Target, multifunctional methyltransferase subunit TRM112-like protein: MKLLSHNMLTSNMIKGVKDGYPLGLIVKNFKSNELDYDESLIKKLIPKLCWKTFISASKCIKPETGLPEELPKDYENNESFLKMAYKYLINVEIVDGEMKCPQTGHVFPIENGIPNMLINKDKE

Starting antibody Fv, with the heavy chain (HC) and light chain (LC) each numbered sequentially: VH: QVHLEESGGGLVKPGGSLRLSCVASGFTIGGYWMSWIRQAPGKGLEWLSYIFPNPASTSNADSMKGRFTISRDNARSSLYLQVHSLRVEDTAVYYCARDNMGFGEYFLIFDHWGQGTLVTVSS VL: QSALTQPPSASGTPGQRVTISCSGSSSDNGYDSFHWYQQLPGTAPKLLIYSNNNRPSGVPDRFSGSRSGTSASLAISGLRSEDEADYYCAAGDYLLLETVFGTGTKVTVL

Folding the sequences together gives this model.
């Protein structure tokens, strides 16, 4: 699972959950896929992100990433920033872990890189 | 029961505008990725846009750039598509759809569709 | 924006097996999974197969999906007259948060 996925997921489908974002994240293991840097891709993705959520999630991988807490102005001209964002957003992949509803504590497992967002017997 | 109902289609002249609506029931719309898809008469399906649970976050097909705007009102359980500068080639049935939010593999799965609303662009 | 390539038509007699191919170009290697939609005449599309080979509840097991690299396949075993419809594959580009549909295949029951 990429941190892009974590950025875009909620638990608001759970009955009675109103504030199911961001999901809590526990990383048991991860890998780096060593994909070639793609500047046009990362420039398209950053505007779609909740930046605060991405930075908080990246700290579950490494406490000190070198990425700023707030999205810098004119970040599109900062190659070292774009490369670091690409690393944590695209190249890092969570292999095993958990996501948790911030309201109920409901656990969504991540197994073999795949998040399971099904809730109980409602797998249909 | 999950249900989606589109409205706001009709006959419009080239250069005109319409606001399409989709009312959702049986689920909490604000927890889901929502989409618009269109189908020209006798043609295939064309994905137009996603809107994500982050209200400022959308992903749009190139065909939408500069003319169509997706939005949502979670309090009214509603999804909207504002269409401007309409052309004859925009004549289609417009569907709203719910993204399943991922069965382990990824999220880009339309598990429920509305019945569609017809937009006809003609002089 | 590249549509996925499908044959424009396929046909069979009742009880036969029909297979529909779906392929992306070599530049489309970024697709994460393939999905299939059935559109009966005059109706909205319906999810038929998701994540390459899974059936949602209510879809008969005579429908099956498979994936090989950048290509996917839908098979209809025990073809029935009610299977006469248009079938669309779809693929998501999870990195771009975009989706693309196939060109569509009209299945005719002879």
């Amino acid at each position: 699972m990429k941190l892009l996925s974590h950025n875009m997921l909620t638990s608001n489908m759970i009955k009675g959950v109103k504030d199911g974002y961001p999901l809590g994240l526990i990383v048991k293991n991860f890998k780096s896929n060593e994909l070639d840097y793609d500047e046009s891709l990362i420039k398209k993705l950053i505007p779609k992100l909740c930046w605060k959520t991405f930075i908080s999630a990246s700290k579950c991988i490494k406490p000190e990433t070198g990425l700023p807490e707030e999205l810098p102005k004119d970040y599109e001209n900062n190659e070292s920033f774009l490369k670091m964002a690409y690393k944590y957003l695209i190249n890092v992949e969570i292999v095993d872990g958990e996501m948790k509803c911030p309201q109920t504590g409901h656990v969504f497992p991540i197994e073999n890189g795949i998040p399971n967002m099904l809730i109980n017997k409602d797998k249909e | 029961q999950v249900h989606l109902e589109e409205s706001g289609g009709g006959l419009v002249k080239p250069g005109g505008s319409l606001r399409l609506s989709c009312v959702a029931s049986g689920f909490t719309i604000g927890g889901y990725w929502m989409s618009w898809i269109r189908q020209a008469p006798g043609k295939g399906l064309e994905w137009l846009s996603y809107i994500f649970p982050n209200p400022a976050s959308t992903s749009n097909a190139d065909s939408m750039k500069g003319r169509f705007t997706i939005s949502r009102d979670n309090a009214r359980s509603s999804l909207y598509l504002q269409v401007h500068s309409l052309r004859v080639e925009d004549t289609a049935v417009y569907y709203c759809a719910r993204d399943n939010m991922g069965f382990g593999e990824y999220f880009l799965i339309f598990d429920h569709w509305g019945q569609g609303t017809l937009v006809t662009v003609s002089s | 924006q590249s549509a996925l390539t499908q044959p424009p038509s396929a046909s069979g007699t009742p009880g036969q097996r029909v297979t529909i191919s779906c392929s992306g170009s070599s530049s489309d290697n970024g697709y994460d999974s393939f999905h299939w939609y059935q559109q009966l005449p005059g109706t909205a599309p319906k999810l038929l197969i998701y994540s390459n080979n899974n059936r949602p509840s209510g879809v008969p097991d005579r429908f099956s999906g498979s994936r090989s690299g950048t290509s996917a396949s839908l098979a209809i075993s025990g073809l029935r007259s009610e299977d006469e419809a248009d079938y669309y594959c779809a693929a998501g580009d999870y990195l771009l948060l975009e989706t693309v549909f196939g060109t569509g295949t009209k299945v005719t029951v002879l």

All structures and outcomes here are computed predictions rather than measurements, and real binding may differ.

## Variant 1: HC 31, 32 and 52

If HC p.Gly31Ser, p.Tyr32Glu and p.Phe52Ile were made, binding to the target would probably be compromised. In the parent sequence, meaning the best design so far, HC Gly31 grazes target Thr10 and Asn12, HC Tyr32 grazes target Met13, and HC Phe52 rests against target Met8. The variant has no reliable modelled complex, so its contacts cannot be read. A new charge beside a methionine could be costly, but no mutation can be singled out, and none is kept.

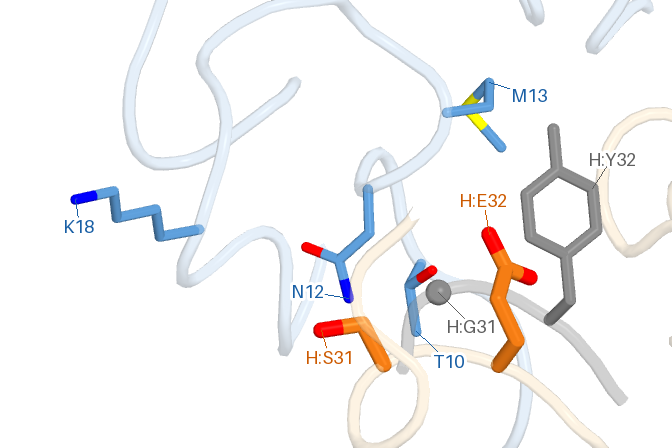
HC p.Gly31Ser and p.Tyr32Glu are shown with old side chains in gray, new ones in orange, and target Thr10, Asn12, Met13 and Lys18 in blue. Dashes in these pictures mark polar contacts in a single prediction; only those that persist from model to model count as bonds in the text.

## Variant 2: HC 57 and 104

With HC p.Ser57Tyr and p.Gly104Leu, predicted affinity for the target falls. HC Ser57 originally hydrogen-bonds to the backbone of target Lys48, and HC Gly104 lies just within reach of target Ile114 and Pro115. Both replacements are much larger, so crowding is plausible, though the variant's placement is too uncertain to confirm it. The parent sequence stands.

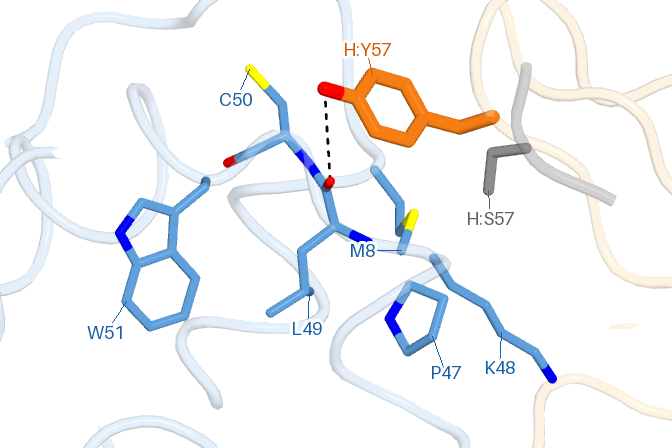
HC p.Ser57Tyr is shown with target Met8 and the stretch from Pro47 to Trp51.

## Variant 3: HC 31 and 59, LC 57

The variant combining HC p.Gly31Ser, HC p.Ser59Gly and LC p.Ser57Thr is one to drop, as it is predicted to bind worse. HC Ser59 lies against target Lys48 and hydrogen-bonds to it, whereas glycine has no side chain to offer. HC Gly31 makes only glancing contact, and LC Ser57 makes none consistently. Losing the HC serine's hydroxyl is a reasonable suspect, but the mutations come together and yield no dependable structure.

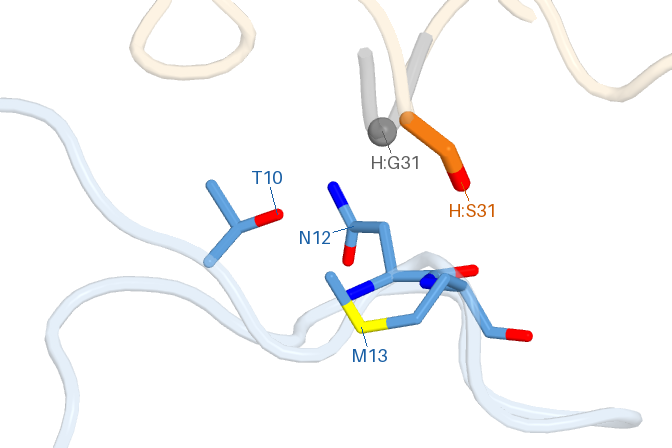
HC p.Gly31Ser is shown with target Thr10, Asn12 and Met13.

## Variant 4: HC 33, LC 93

If HC p.Trp33His and LC p.Asp93Leu were made, binding would probably improve. In CDR-H1, histidine keeps the tryptophan's packing against target Met8, though in this model it lacks the hydrogen bond to that residue's backbone. LC 93 has no lasting target contact as either aspartate or leucine. Nearby in CDR-L3, however, LC Tyr94 gains contact with target Lys2, and LC Leu97 with target Leu45 and Lys48. The smaller ring, the lost charge or both may let this loop settle closer. Both mutations enter the parent sequence.

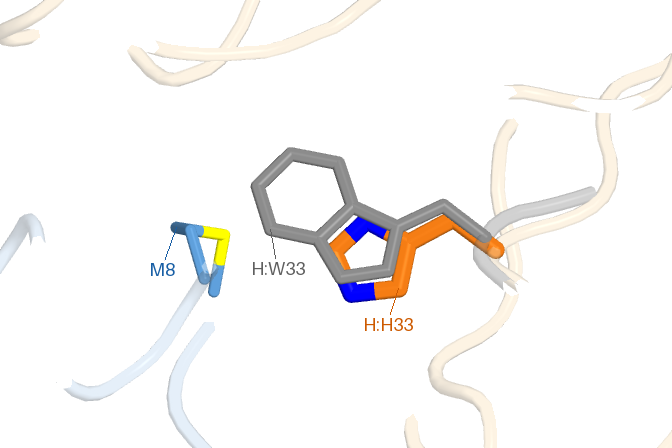
HC p.Trp33His is shown with target Met8, with the previous binder overlaid on the new pose.

## Variant 5: HC 55, 102 and 105

With HC p.Pro55Gly, p.Gly102Phe and p.Glu105Pro, predicted affinity stays about where it was. HC Gly102 only brushes target Met117, while phenylalanine reaches a hydrophobic patch of target Met13, Leu118 and Ile119. HC 55 and 105 hold no stable contact before or after. Elsewhere, HC Tyr50 meets target Met8, HC Phe52 meets target Tyr21, and HC Ser57 hydrogen-bonds to the backbone of target Pro47. The added contacts bring no clear benefit, for reasons the structure does not reveal, and the parent sequence is unchanged.

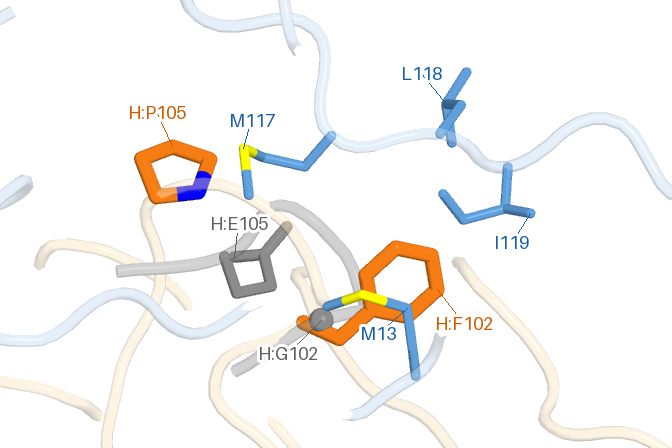
HC p.Gly102Phe and p.Glu105Pro are shown with target Met13, Met117, Leu118 and Ile119.

## Variant 6: HC 52

The HC p.Phe52Val variant brings no real gain or loss in predicted binding. Phenylalanine lies against target Met8 and Lys48, whereas valine scarcely reaches Met8, and HC Ser59 also loses its packing against target Lys48. The aromatic ring therefore seems dispensable, at least when a hydrophobic side chain replaces it. The parent sequence keeps phenylalanine.

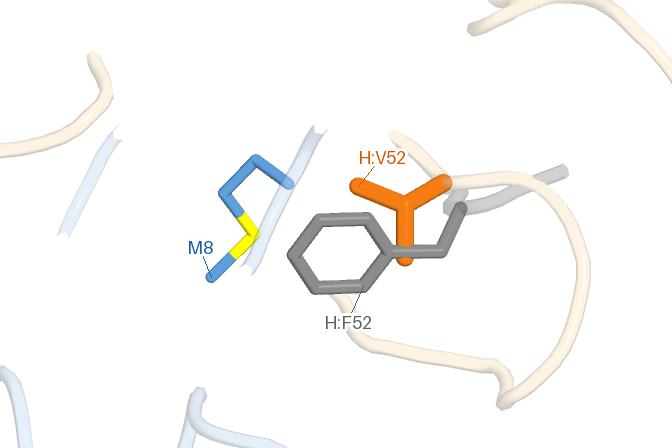
HC p.Phe52Val is shown with target Met8, with the previous binder overlaid on the new pose.

## Variant 7: HC 102, LC 94

If HC p.Gly102Phe and LC p.Tyr94Leu were made, binding would probably suffer. LC Tyr94 sits against target Lys2 and Leu4 and hydrogen-bonds to both the side chain and backbone of target Ser5. Leucine, lacking the ring and hydroxyl, keeps only the Leu4 contact, and neighbouring LC Leu95 loses target Leu41. HC Phe102 finds no consistent partner this time. The contacts suggest that losing the tyrosine is the cost, although it is not tested alone. The variant is set aside.

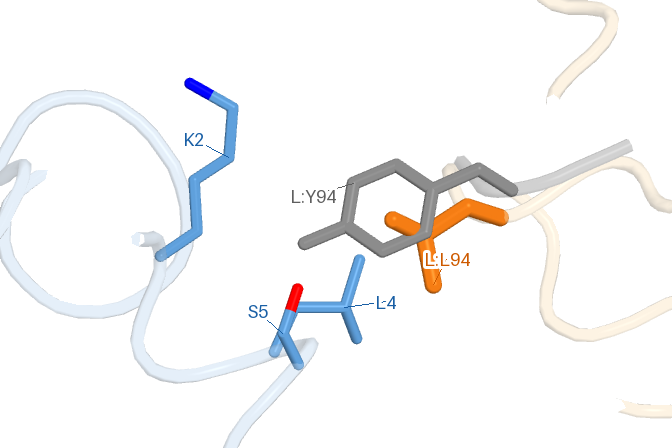
LC p.Tyr94Leu is shown with target Lys2, Leu4 and Ser5.

## Variant 8: HC 54

With HC p.Asn54Leu, computed affinity falls. This CDR-H2 asparagine lightly touches target Tyr21, and leucine skims target Asn12, Lys18 and Tyr21 without settling against any. The likely problem is a hydrophobic group left poorly buried on a fairly polar edge. Asparagine stays.

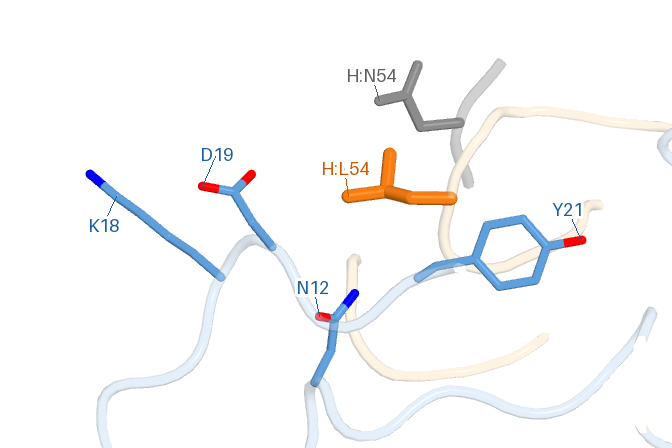
HC p.Asn54Leu is shown with target Asn12, Lys18, Asp19 and Tyr21.

## Variant 9: HC 28, LC 50 and 96

The variant with HC p.Thr28Gln, LC p.Tyr50Gln and LC p.Leu96Thr is dropped, as it is expected to bind far worse. Like the leucine, LC Thr96 contacts target Leu41 and bonds through its backbone to target Lys48. HC Gln28 adds a faint touch on target Lys18, and framework position LC 50 has no regular target contact in either form. These contacts do not explain so large a loss. Poorer hydrophobic burial at LC 96 or weaker loop support from LC 50 are possibilities.

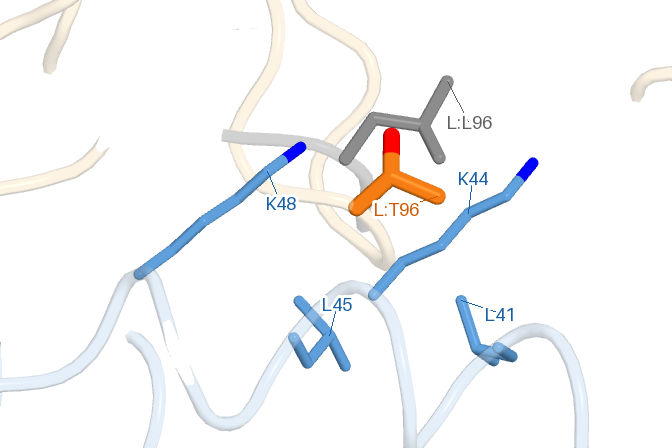
LC p.Leu96Thr is shown with target Leu41, Lys44, Leu45 and Lys48.

## Variant 10: HC 102 and 105, LC 31

If HC p.Gly102Phe, HC p.Glu105Pro and LC p.Tyr31Glu were made, binding would probably improve greatly. HC Phe102 lies against target Met13 and Met117, flexible nonpolar side chains that suit an aromatic ring, where glycine hardly reaches Met117. HC Pro105 gains a light contact with target Ser5 and may stiffen CDR-H3. In CDR-L1, an unengaged tyrosine gives way to LC Glu31, which forms a salt bridge with target Lys2 despite the nearby negative charge of target Glu93. LC Tyr94 loses its bond to the backbone of target Ser5.

Variant 5 has the same two CDR-H3 mutations without a gain, which points toward LC Glu31. It also changes HC Pro55, however, so the comparison does not isolate the glutamate. All three mutations are carried forward.

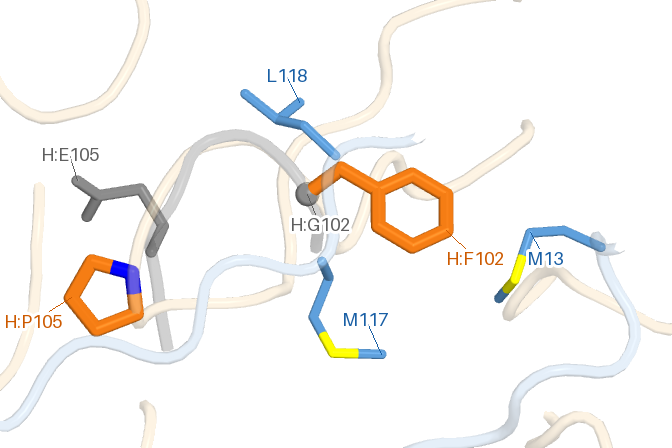
HC p.Gly102Phe and p.Glu105Pro are shown with target Met13, Met117 and Leu118, with the previous binder overlaid on the new pose.

## Variant 11: HC 106

With HC p.Tyr106Arg, predicted affinity rises. Neither residue at this CDR-H3 position makes sustained contact with the target, and the only contact gained is packing between LC Glu31 and target Lys2. The benefit belongs to this single mutation but appears indirect, perhaps through loop shape or local charge balance. Arginine joins the parent sequence.

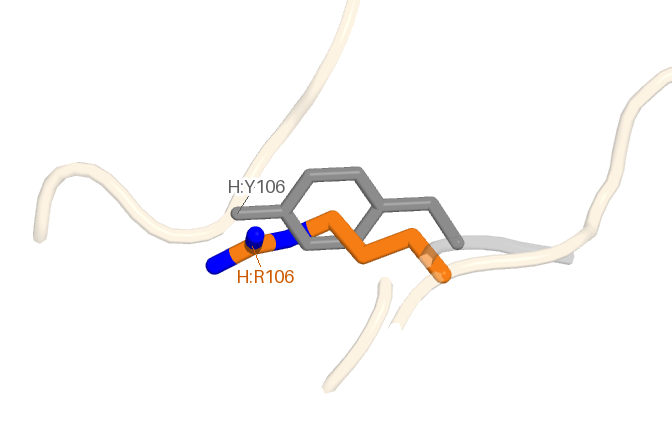
HC p.Tyr106Arg is shown, with no target residue near enough to draw.

## Variant 12: HC 31, LC 96

The HC p.Gly31Lys and LC p.Leu96Arg variant is discarded, with much weaker predicted binding. HC Lys31 engages more than glycine does, lying against target Asn12 and Lys18 and hydrogen-bonding to target Asn12 and Val17. LC Arg96 keeps the backbone bond to target Lys48 but loses target Leu41.

Other contacts shift both ways. HC Met101 gains target Thr10, for example, while HC Gly30, Phe102 and Phe107 lose target Asn12, Leu118 and Ser5, respectively. Each mutation brings a positive charge near a target lysine, so repulsion, lost hydrophobic packing or both may outweigh the new bonds.

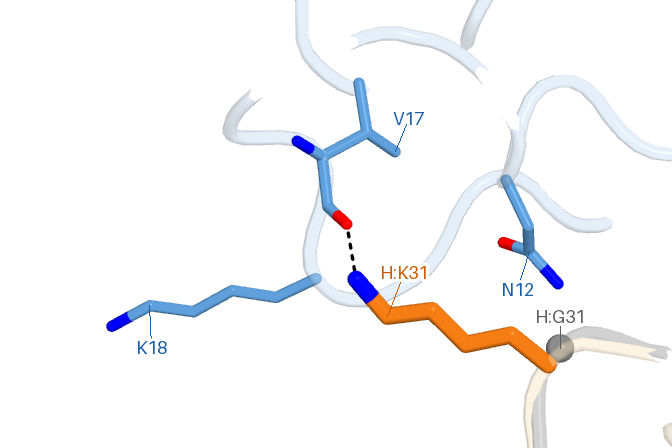
HC p.Gly31Lys is shown with target Asn12, Val17 and Lys18, with the previous binder overlaid on the new pose.

## Variant 13: HC 33, LC 31

If the reversions HC p.His33Trp and LC p.Glu31Tyr were made, binding would probably weaken. In this background, histidine and tryptophan both contact target Met8 and bond to its backbone, although HC Phe107 loses Met8 in the variant. LC Tyr31 gives up the salt bridge to target Lys2 and the packing against target Lys2 and Leu35. This again suggests that the glutamate is useful, without excluding a role for the histidine. Both stay in the parent sequence.

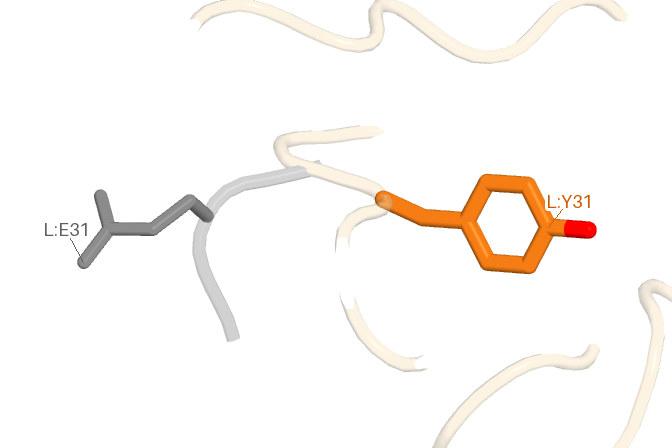
LC p.Glu31Tyr is shown with the previous binder overlaid on the new pose and no target residue near enough to draw.

## Variant 14: HC 32 and 52, LC 31

With HC p.Tyr32Ile, HC p.Phe52Glu and LC p.Glu31Asp, expected affinity falls sharply. No trustworthy complex emerges, so any explanation rests on the old contacts. HC Glu52 would put a charge against hydrophobic target Met8, unlike the tolerated valine. The shorter LC Asp31 might struggle to reach target Lys2, and HC Ile32 replaces a ring that skims target Met13. None is adopted.

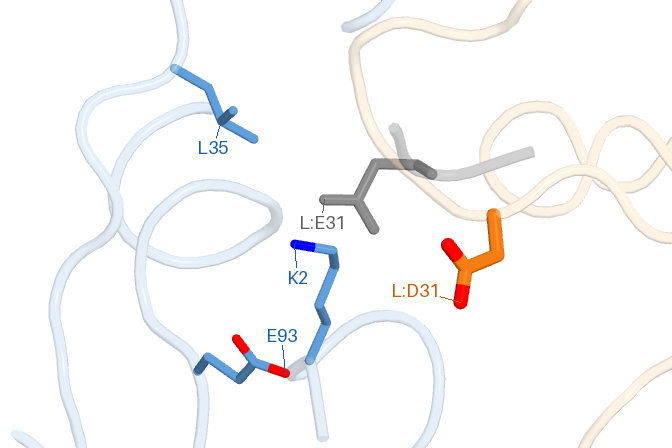
LC p.Glu31Asp is shown with target Lys2, Leu35 and Glu93.

## Variant 15: LC 31 and 97

The LC p.Glu31Met and p.Leu97Val variant is rejected, as it is modelled to bind far worse. Uncharged methionine cannot form the salt bridge to target Lys2 and makes no lasting contact in its place. LC Leu97 spans target Leu4, Met8, Leu45 and Lys48, but the shorter valine misses both leucines. HC Phe102 also loses target Leu118. Either mutation could contribute to the loss.

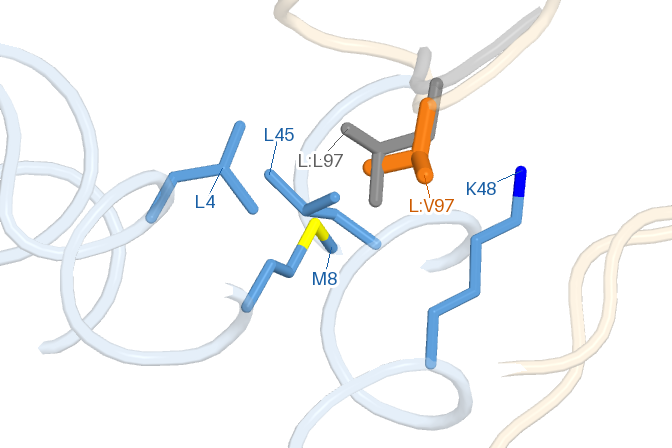
LC p.Leu97Val is shown with target Leu4, Met8, Leu45 and Lys48.

## What the predictions favor

The best design is variant 11, which is predicted to bind far better than the start and has a confidently modelled interface. It carries HC p.Trp33His, p.Gly102Phe, p.Glu105Pro and p.Tyr106Arg, with LC p.Tyr31Glu and p.Asp93Leu.

Final sequence: VH: QVHLEESGGGLVKPGGSLRLSCVASGFTIGGYHMSWIRQAPGKGLEWLSYIFPNPASTSNADSMKGRFTISRDNARSSLYLQVHSLRVEDTAVYYCARDNMFFGPRFLIFDHWGQGTLVTVSS VL: QSALTQPPSASGTPGQRVTISCSGSSSDNGEDSFHWYQQLPGTAPKLLIYSNNNRPSGVPDRFSGSRSGTSASLAISGLRSEDEADYYCAAGLYLLLETVFGTGTKVTVL

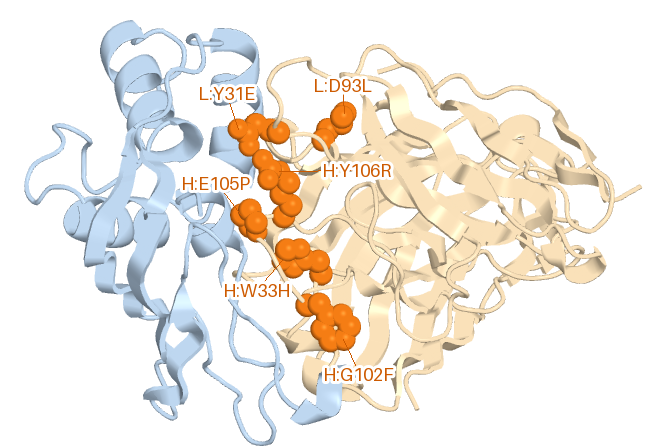
The final complex is shown with the target in pale blue, the binder in pale orange, and side chains that differ from the start as orange spheres.

The predictions favor hydrophobic cover over the target's helices. LC Leu95, Leu96 and Leu97 together cover target Leu4, Met8, Leu41 and Leu45, while HC His33, Phe52 and Phe107 surround target Met8, with valine tolerated at HC 52. In CDR-H3, HC Met101, Phe102 and Pro105 extend the nonpolar surface to target Leu9, Leu118 and Pro115, and arginine is preferred over tyrosine at HC 106.

Around this core, they favor polar partners for the target's lysines and Ser5. LC Glu31 pairs with target Lys2, and LC Tyr94 offers a ring for packing and a hydrogen bond to target Ser5. Target Lys48 is held by the small HC Ser57 and Ser59, the backbone of LC Leu96, and a salt bridge from LC Glu98.

The predictions argue directly against leucine at HC 54. On the less certain evidence of combined mutations, they also discourage replacing LC Glu31, Tyr94, Leu96 or Leu97, enlarging HC Gly31, Ser57 or Gly104, removing the side chain of HC Ser59, and placing a negative charge at HC 52.